A surface that sets exposed hydrophobic side chains among charged ones poses a double problem: a binder must cover the nonpolar groups while making up for any water it strips from the charges. The mostly helical site considered here, on a cation transporter from Anaerobiospirillum, is such a surface. Every structure and outcome described is computed rather than measured.

The target sequence, which may represent a single domain, is: MGFVTNLAIKGKAKFLVSQVQIASMIEGRLRVIYSELKHDAELRSQVHNELSQIKEITSFTINPITGSVVINYDQTKAAQNQFLSELLLQAHAKWQKARA

The starting minibinder is: SLKKLKRLAKKSLGRLVFYLMWKEDGENSKLASKLVSQLISVYFKVEKAKSEKEIVKILKKYVKTVKGSGSSMEKRIYKTLSGVIKEHKILNN

Predicted complex (target, then binder):
Amino acid sequence: MGFVTNLAIKGKAKFLVSQVQIASMIEGRLRVIYSELKHDAELRSQVHNELSQIKEITSFTINPITGSVVINYDQTKAAQNQFLSELLLQAHAKWQKARA
Amino acid sequence: SLKKLKRLAKKSLGRLVFYLMWKEDGENSKLASKLVSQLISVYFKVEKAKSEKEIVKILKKYVKTVKGSGSSMEKRIYKTLSGVIKEHKILNN
Repeated sequence: MGFVTNLAIKGKAKFLVSQVQIASMIEGRLRVIYSELKHDAELRSQVHNELSQIKEITSFTINPITGSVVINYDQTKAAQNQFLSELLLQAHAKWQKARA
Repeated sequence: SLKKLKRLAKKSLGRLVFYLMWKEDGENSKLASKLVSQLISVYFKVEKAKSEKEIVKILKKYVKTVKGSGSSMEKRIYKTLSGVIKEHKILNN
């Protein structure tokens, strides 16, 4: 749990959150819009593969027409994952700021 | 225009970051992680840039650090970002 590892996690979370619009967020469920998904099949495949490998995710749907991604996840397990918990923290902050 | 170049550069950098994040689960994960961190830094420098000249300078500086590298990851970065610089040069001619 080194200083360098923590900075890398925060940087990746910041980048990922910067790429999407947070459409809705409740405990265990996140909907984001990433418009690049509408026109980039390689990116859709990459996102599908990455989400499939995350054990804390229980299900997800990628809508190529709207660029919407719905992610259902285990809140307890996600809170124990350092990267996912940082991601969710930053996503929630962005969602609250966009609603103000 | 600044908006068009910034949009193209950020799109290209973002696609590279996603590609390299996928490679972090592979055989050369340490190099991939290093490159991801570098590309994210470049991305935010481009976002903050106030001129086309500044964006080109940022991209050229980073491209030099990966030129002539042997890894497929570094070669893709070089090709992609050099393409952004070349497209900008063509549009300004």

This design meets the target mainly through its first two helices and serves as the initial baseline. Each trial is compared with the baseline current at that point.

The first trial, F18A, truncates the binder's Phe18, which lies on helix 1 against the target's Phe15, Leu16, Gln19, Tyr34 and Leu43 and forms a backbone hydrogen bond with Gln46. Once it is made, the predicted interaction is severely undermined. No reliable binding mode remains, probably because a methyl group cannot fill the ring's space.

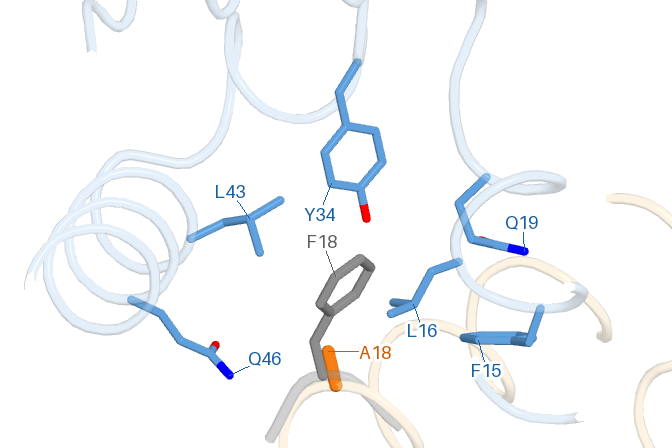
F18A, with the old side chain in gray, the new in orange and target residues, including Phe15, Leu16 and Tyr34, in blue. These views use one predicted model apiece and draw its polar contacts as dashes; some don't hold up in repeat predictions, and the text doesn't count them.

R15L replaces a helix 1 arginine that forms a salt bridge with the target's Asp40. After this substitution, the predicted affinity is far lower. The binder cannot be placed with confidence, suggesting that the charge pair helps to position it.

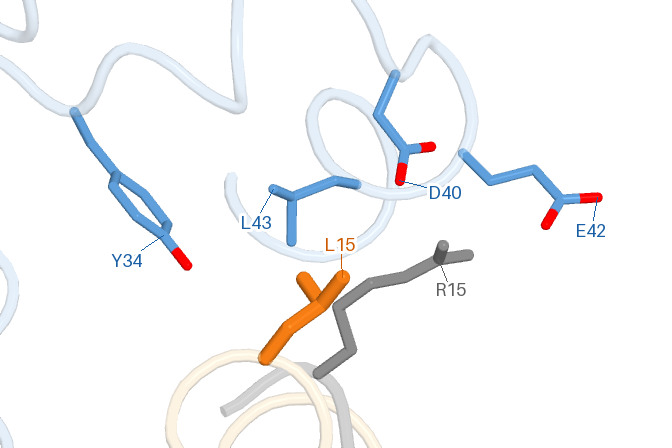
R15L beside the target's Tyr34, Asp40, Glu42 and Leu43.

D25G removes a helix 1 carboxylate lying near the like charge of the target's Glu50. Following the change, the modelled complex is about equally stable, and the baseline stands. Glycine makes no lasting contact, so relieving the repulsion seems insufficient by itself.

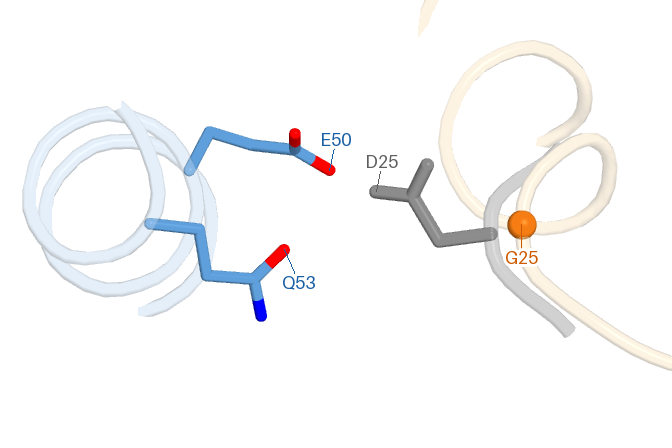
D25G near the target's Glu50 and Gln53.

D25R reverses that same charge beside the target's Glu50. Grafting it onto the baseline improves the predicted grip, and it is carried forward. Arg25 pairs with Glu50 and both rests against and hydrogen-bonds to Gln53, while the binder's Phe44 gains contact with the target's Ser18. Given the glycine result, these added attractions probably matter more than the lost repulsion.

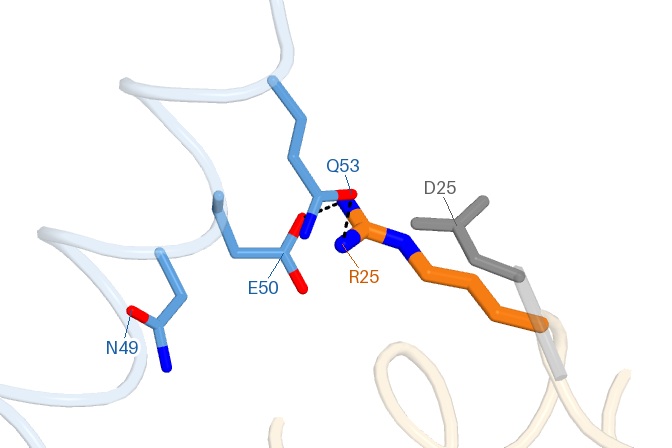
D25R with the target's Asn49, Glu50 and Gln53.

R15Y puts an aromatic ring in place of the arginine paired with the target's Asp40. If it is introduced, the predicted verdict is impairment. Tyr15 finds no steady partner, and the binder's Phe18 loses the target's Tyr34, Leu43 and Gln46, so the salt bridge may also support neighbouring packing.

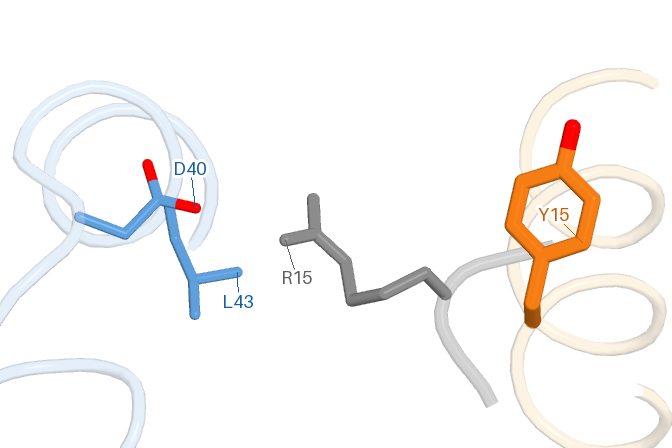
R15Y next to the target's Asp40 and Leu43.

G14W enlarges a helix 1 glycine that only grazes the target's Phe15. Once it is made, the modelled interaction is weakened. Trp14 contacts the target's Phe15, Leu16, Gln19 and Tyr34 and hydrogen-bonds to the backbone, but the binder shifts. Its Arg15 gains Glu42 and Gln46, while its Phe18 trades Phe15, Gln19 and Tyr34 for Val47. The indole apparently crowds Phe18 out of its seat.

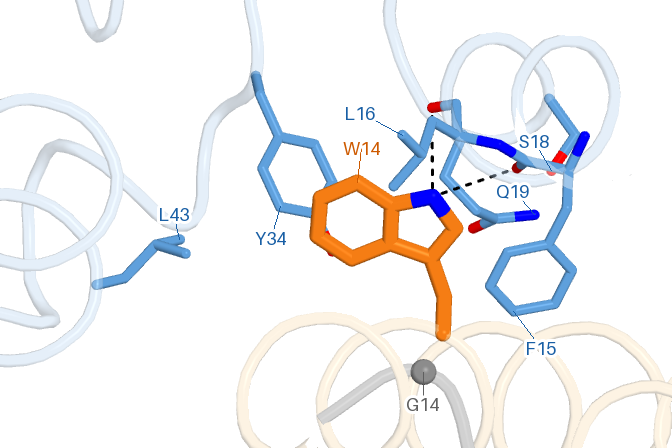
G14W among the target's Phe15, Leu16, Gln19 and Tyr34.

G14A+Y43L alters the same glycine together with the binder's Tyr43, which on helix 2 touches the target's Phe15 and hydrogen-bonds to Gln19. After both substitutions, the predicted affinity is higher, and both enter the baseline. The hydrogen bond is lost, but the binder's Ala14, Leu43 and now Met21 all meet the target's Phe15. A snugger nonpolar enclosure is a plausible reason, although neither substitution can be credited separately.

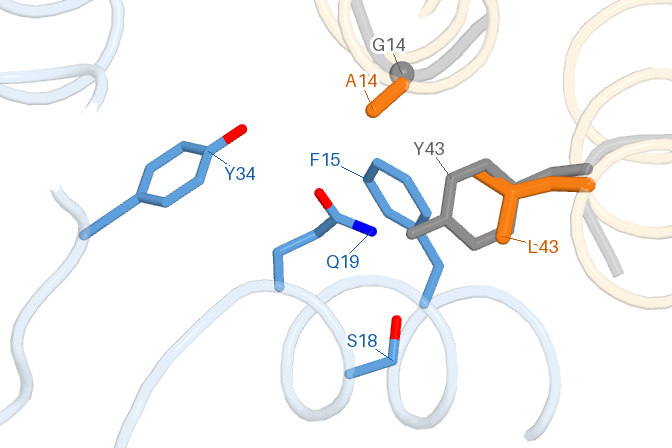
G14A+Y43L around the target's Phe15, Ser18, Gln19 and Tyr34.

F18Y+I40S adds a hydroxyl to the ring lying against the target's Phe15, Leu16, Tyr34 and Leu43, and shortens a helix 2 isoleucine touching its Lys12 and Phe15. Following these changes, the complex is predicted to be much less stable. No dependable arrangement emerges, perhaps because both bring polar groups into nonpolar packing.

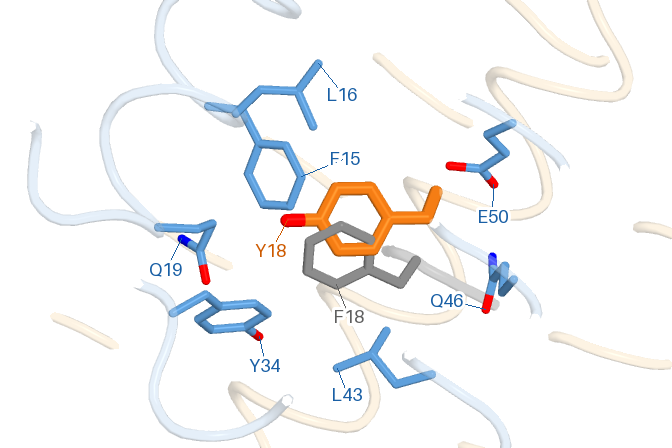
F18Y from F18Y+I40S, with the target's Phe15, Leu16, Tyr34 and Leu43.

R25Q+F44Y changes the binder's Arg25, which in this baseline rests against the target's Gln53, and its Phe44, which on helix 2 covers the target's Lys14, Phe15 and Ser18. Grafting the pair on greatly loosens the predicted grip. The docking becomes uncertain, and the lost charge, the added hydroxyl or both could be responsible.

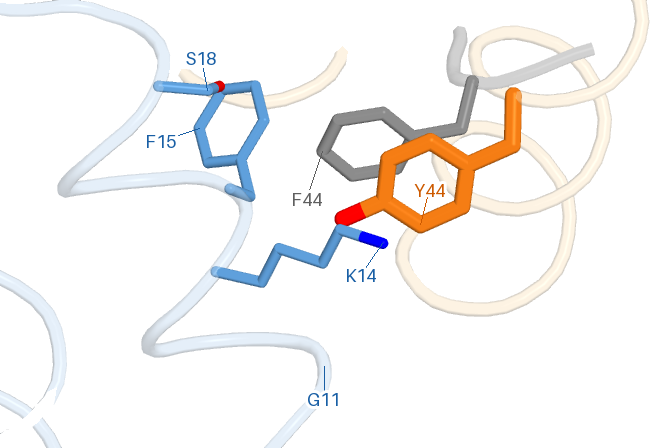
F44Y from R25Q+F44Y, with the target's Gly11, Lys14, Phe15 and Ser18.

R15D+V17L reverses the charge of Arg15, now bridging the target's Asp40 and Glu42, and enlarges a helix 1 valine touching the target's Phe15. If both are introduced, the predicted verdict is severe impairment. Leu17 keeps its contact, but Asp15 has no steady partner and the binder's Ile40 leaves Phe15. Repulsion between carboxylates is a likely contributor, though the leucine's share is unknown.

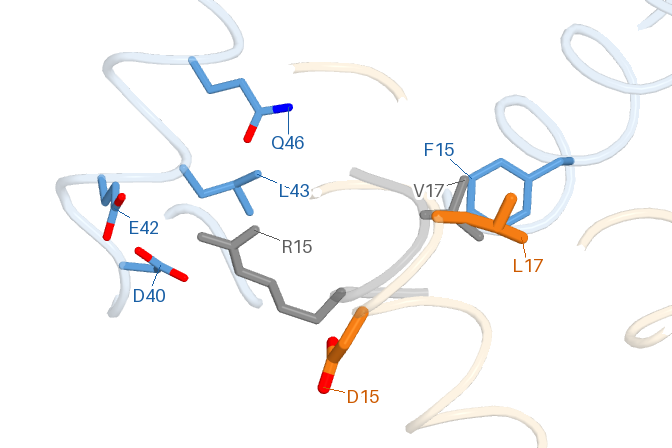
R15D+V17L with the target's Phe15, Asp40 and Glu42.

F18L+E24Y replaces the ring seated among the target's hydrophobic residues and a helix 1 glutamate paired with the target's Lys12. Once these are made, the modelled interaction is badly undermined. No binding geometry is trustworthy, which could reflect reduced packing, the missing salt bridge or both.

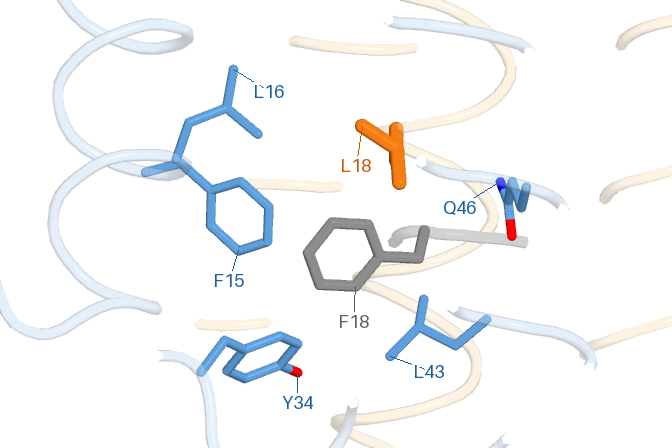
F18L from F18L+E24Y, with the target's Phe15, Leu16, Tyr34 and Leu43.

R15M substitutes a long, flexible, neutral chain for the arginine bridging the target's Asp40 and Glu42. After this change, the computed affinity is far lower. The binder has no well-defined position, implying that length cannot stand in for charge.

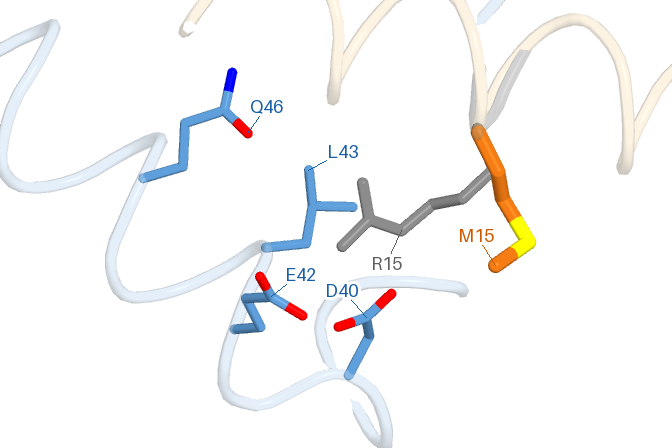
R15M laid onto the earlier design's pose, near the target's Asp40 and Glu42.

V17N+F18L alters adjacent binder residues that both touch the target's Phe15, with Phe18 also reaching Leu16, Tyr34 and Leu43. Following the pair, the modelled complex is far less stable, and its geometry is unresolved. Both trials containing F18L fare poorly, which casts suspicion on the leucine without isolating it.

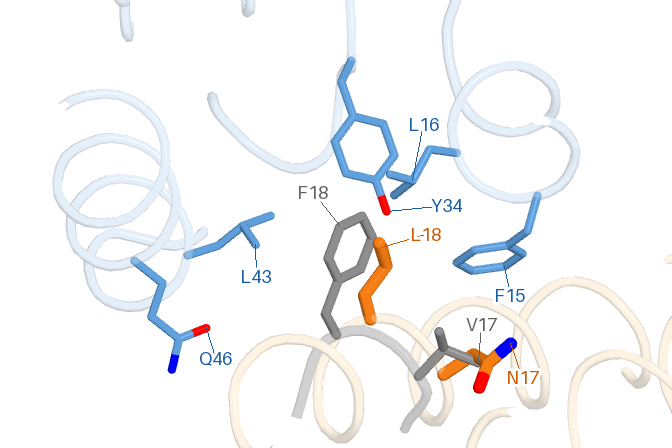
V17N+F18L beside the target's Phe15, Leu16, Tyr34 and Leu43.

F18Y alone adds just a hydroxyl to the ring in that same hydrophobic seat. Grafting it onto the baseline loosens the predicted grip. Tyr18 retains the target's Phe15, Tyr34, Leu43 and Gln46 and gains a hydrogen bond to Tyr34, but loses Leu16. The new bond may not repay the cost of burying a hydroxyl. The larger loss with F18Y+I40S suggests that I40S does additional harm.

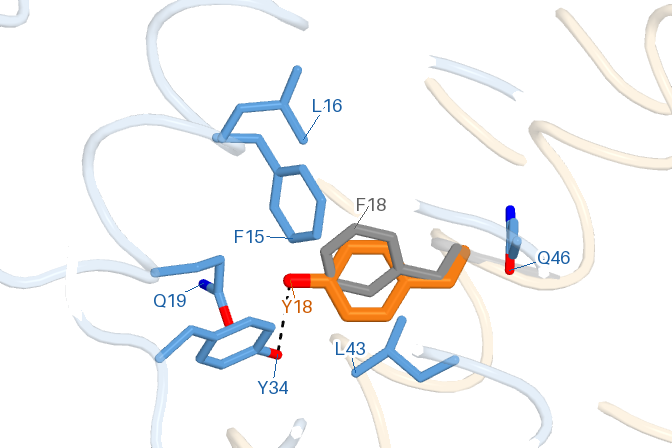
F18Y among the target's Phe15, Leu16, Tyr34, Leu43 and Gln46.

R15Q offers the target's Asp40 and Glu42 a neutral amide in place of their arginine partner. If it is introduced, binding is expected to suffer. Gln15 holds no persistent contact, and the binder's Trp22 loses the target's Asn49. As with the other replacements here, the missing positive charge is the likeliest cause.

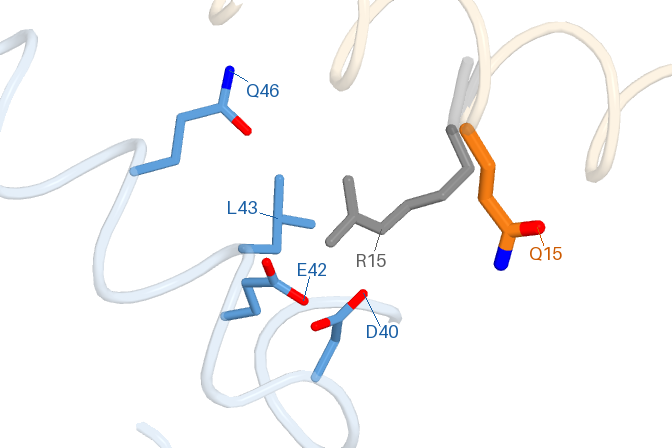
R15Q near the target's Asp40, Glu42 and Gln46.

F18E puts a carboxylate where the ring meets the target's Phe15, Leu16, Tyr34 and Leu43. Once it is made, the predicted interaction is severely undermined. No credible docking is found, consistent with the cost of burying a charge among hydrophobic groups.

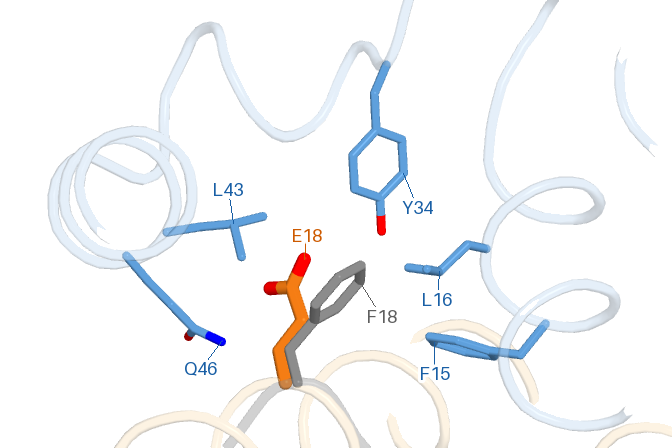
F18E laid onto the earlier design's pose, with the target's Phe15, Leu16, Tyr34 and Leu43.

W22K replaces a helix 1 tryptophan lying against the target's Gln46 and Asn49. After this substitution, the predicted affinity is far higher, and it joins the baseline. Lys22 keeps contact with Gln46 and forms a salt bridge with Glu42. The binder's Arg15 exchanges Asp40 for Glu36, and its Phe18 now also leans on Gln46. A flexible cation probably suits this polar, acidic stretch better than a bulky indole.

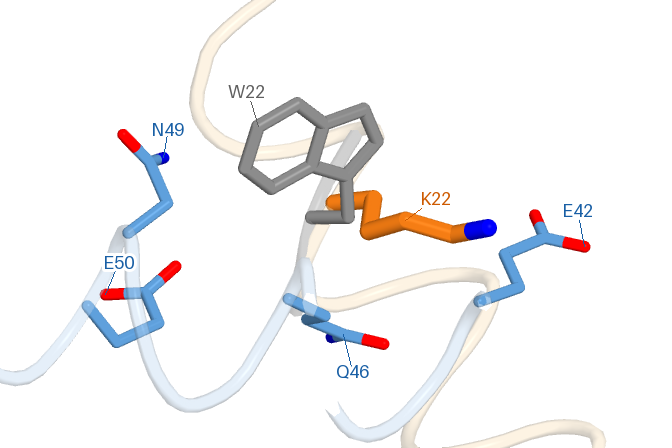
W22K with the target's Glu42, Gln46, Asn49 and Glu50.

The best design overall thus carries G14A+W22K+D25R+Y43L. It is predicted to bind far better than the start, through a confidently modelled interface.

Its sequence is: SLKKLKRLAKKSLARLVFYLMKKERGENSKLASKLVSQLISVLFKVEKAKSEKEIVKILKKYVKTVKGSGSSMEKRIYKTLSGVIKEHKILNN

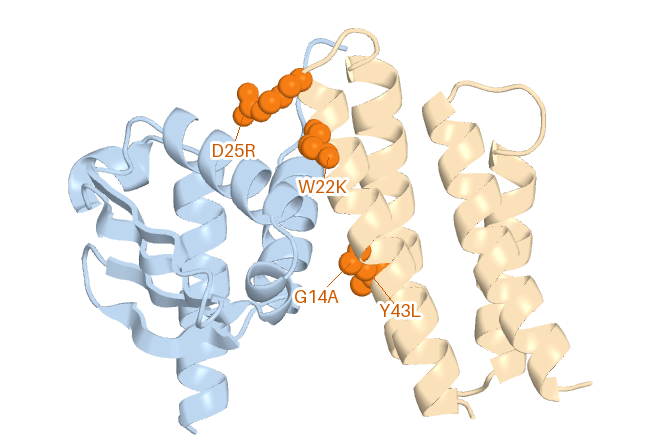
The final complex, with the target in pale blue, the binder in pale orange and side chains that differ from the start as orange spheres.

The predictions favor a binder that encloses the target's Phe15 in nonpolar side chains and matches the surrounding charges. Binder position 18 does best with phenylalanine, which also reaches the target's Leu16, Tyr34, Leu43 and Gln46. The binder's Ala14, Val17, Met21, Ile40, Leu43 and Phe44 complete the enclosure, though their individual contributions are less certain. Around it, the models favor cations facing the target's acids: Arg15 toward Glu36, Lys22 toward Glu42 and Arg25 toward Glu50. The binder's Lys11 and Glu24, neither varied alone, pair with the target's Glu36 and Lys12 respectively. The predictions disfavor a neutral or acidic residue at binder position 15, tryptophan's bulk at 14, and a smaller or more polar side chain at 18, even one that adds a hydrogen bond.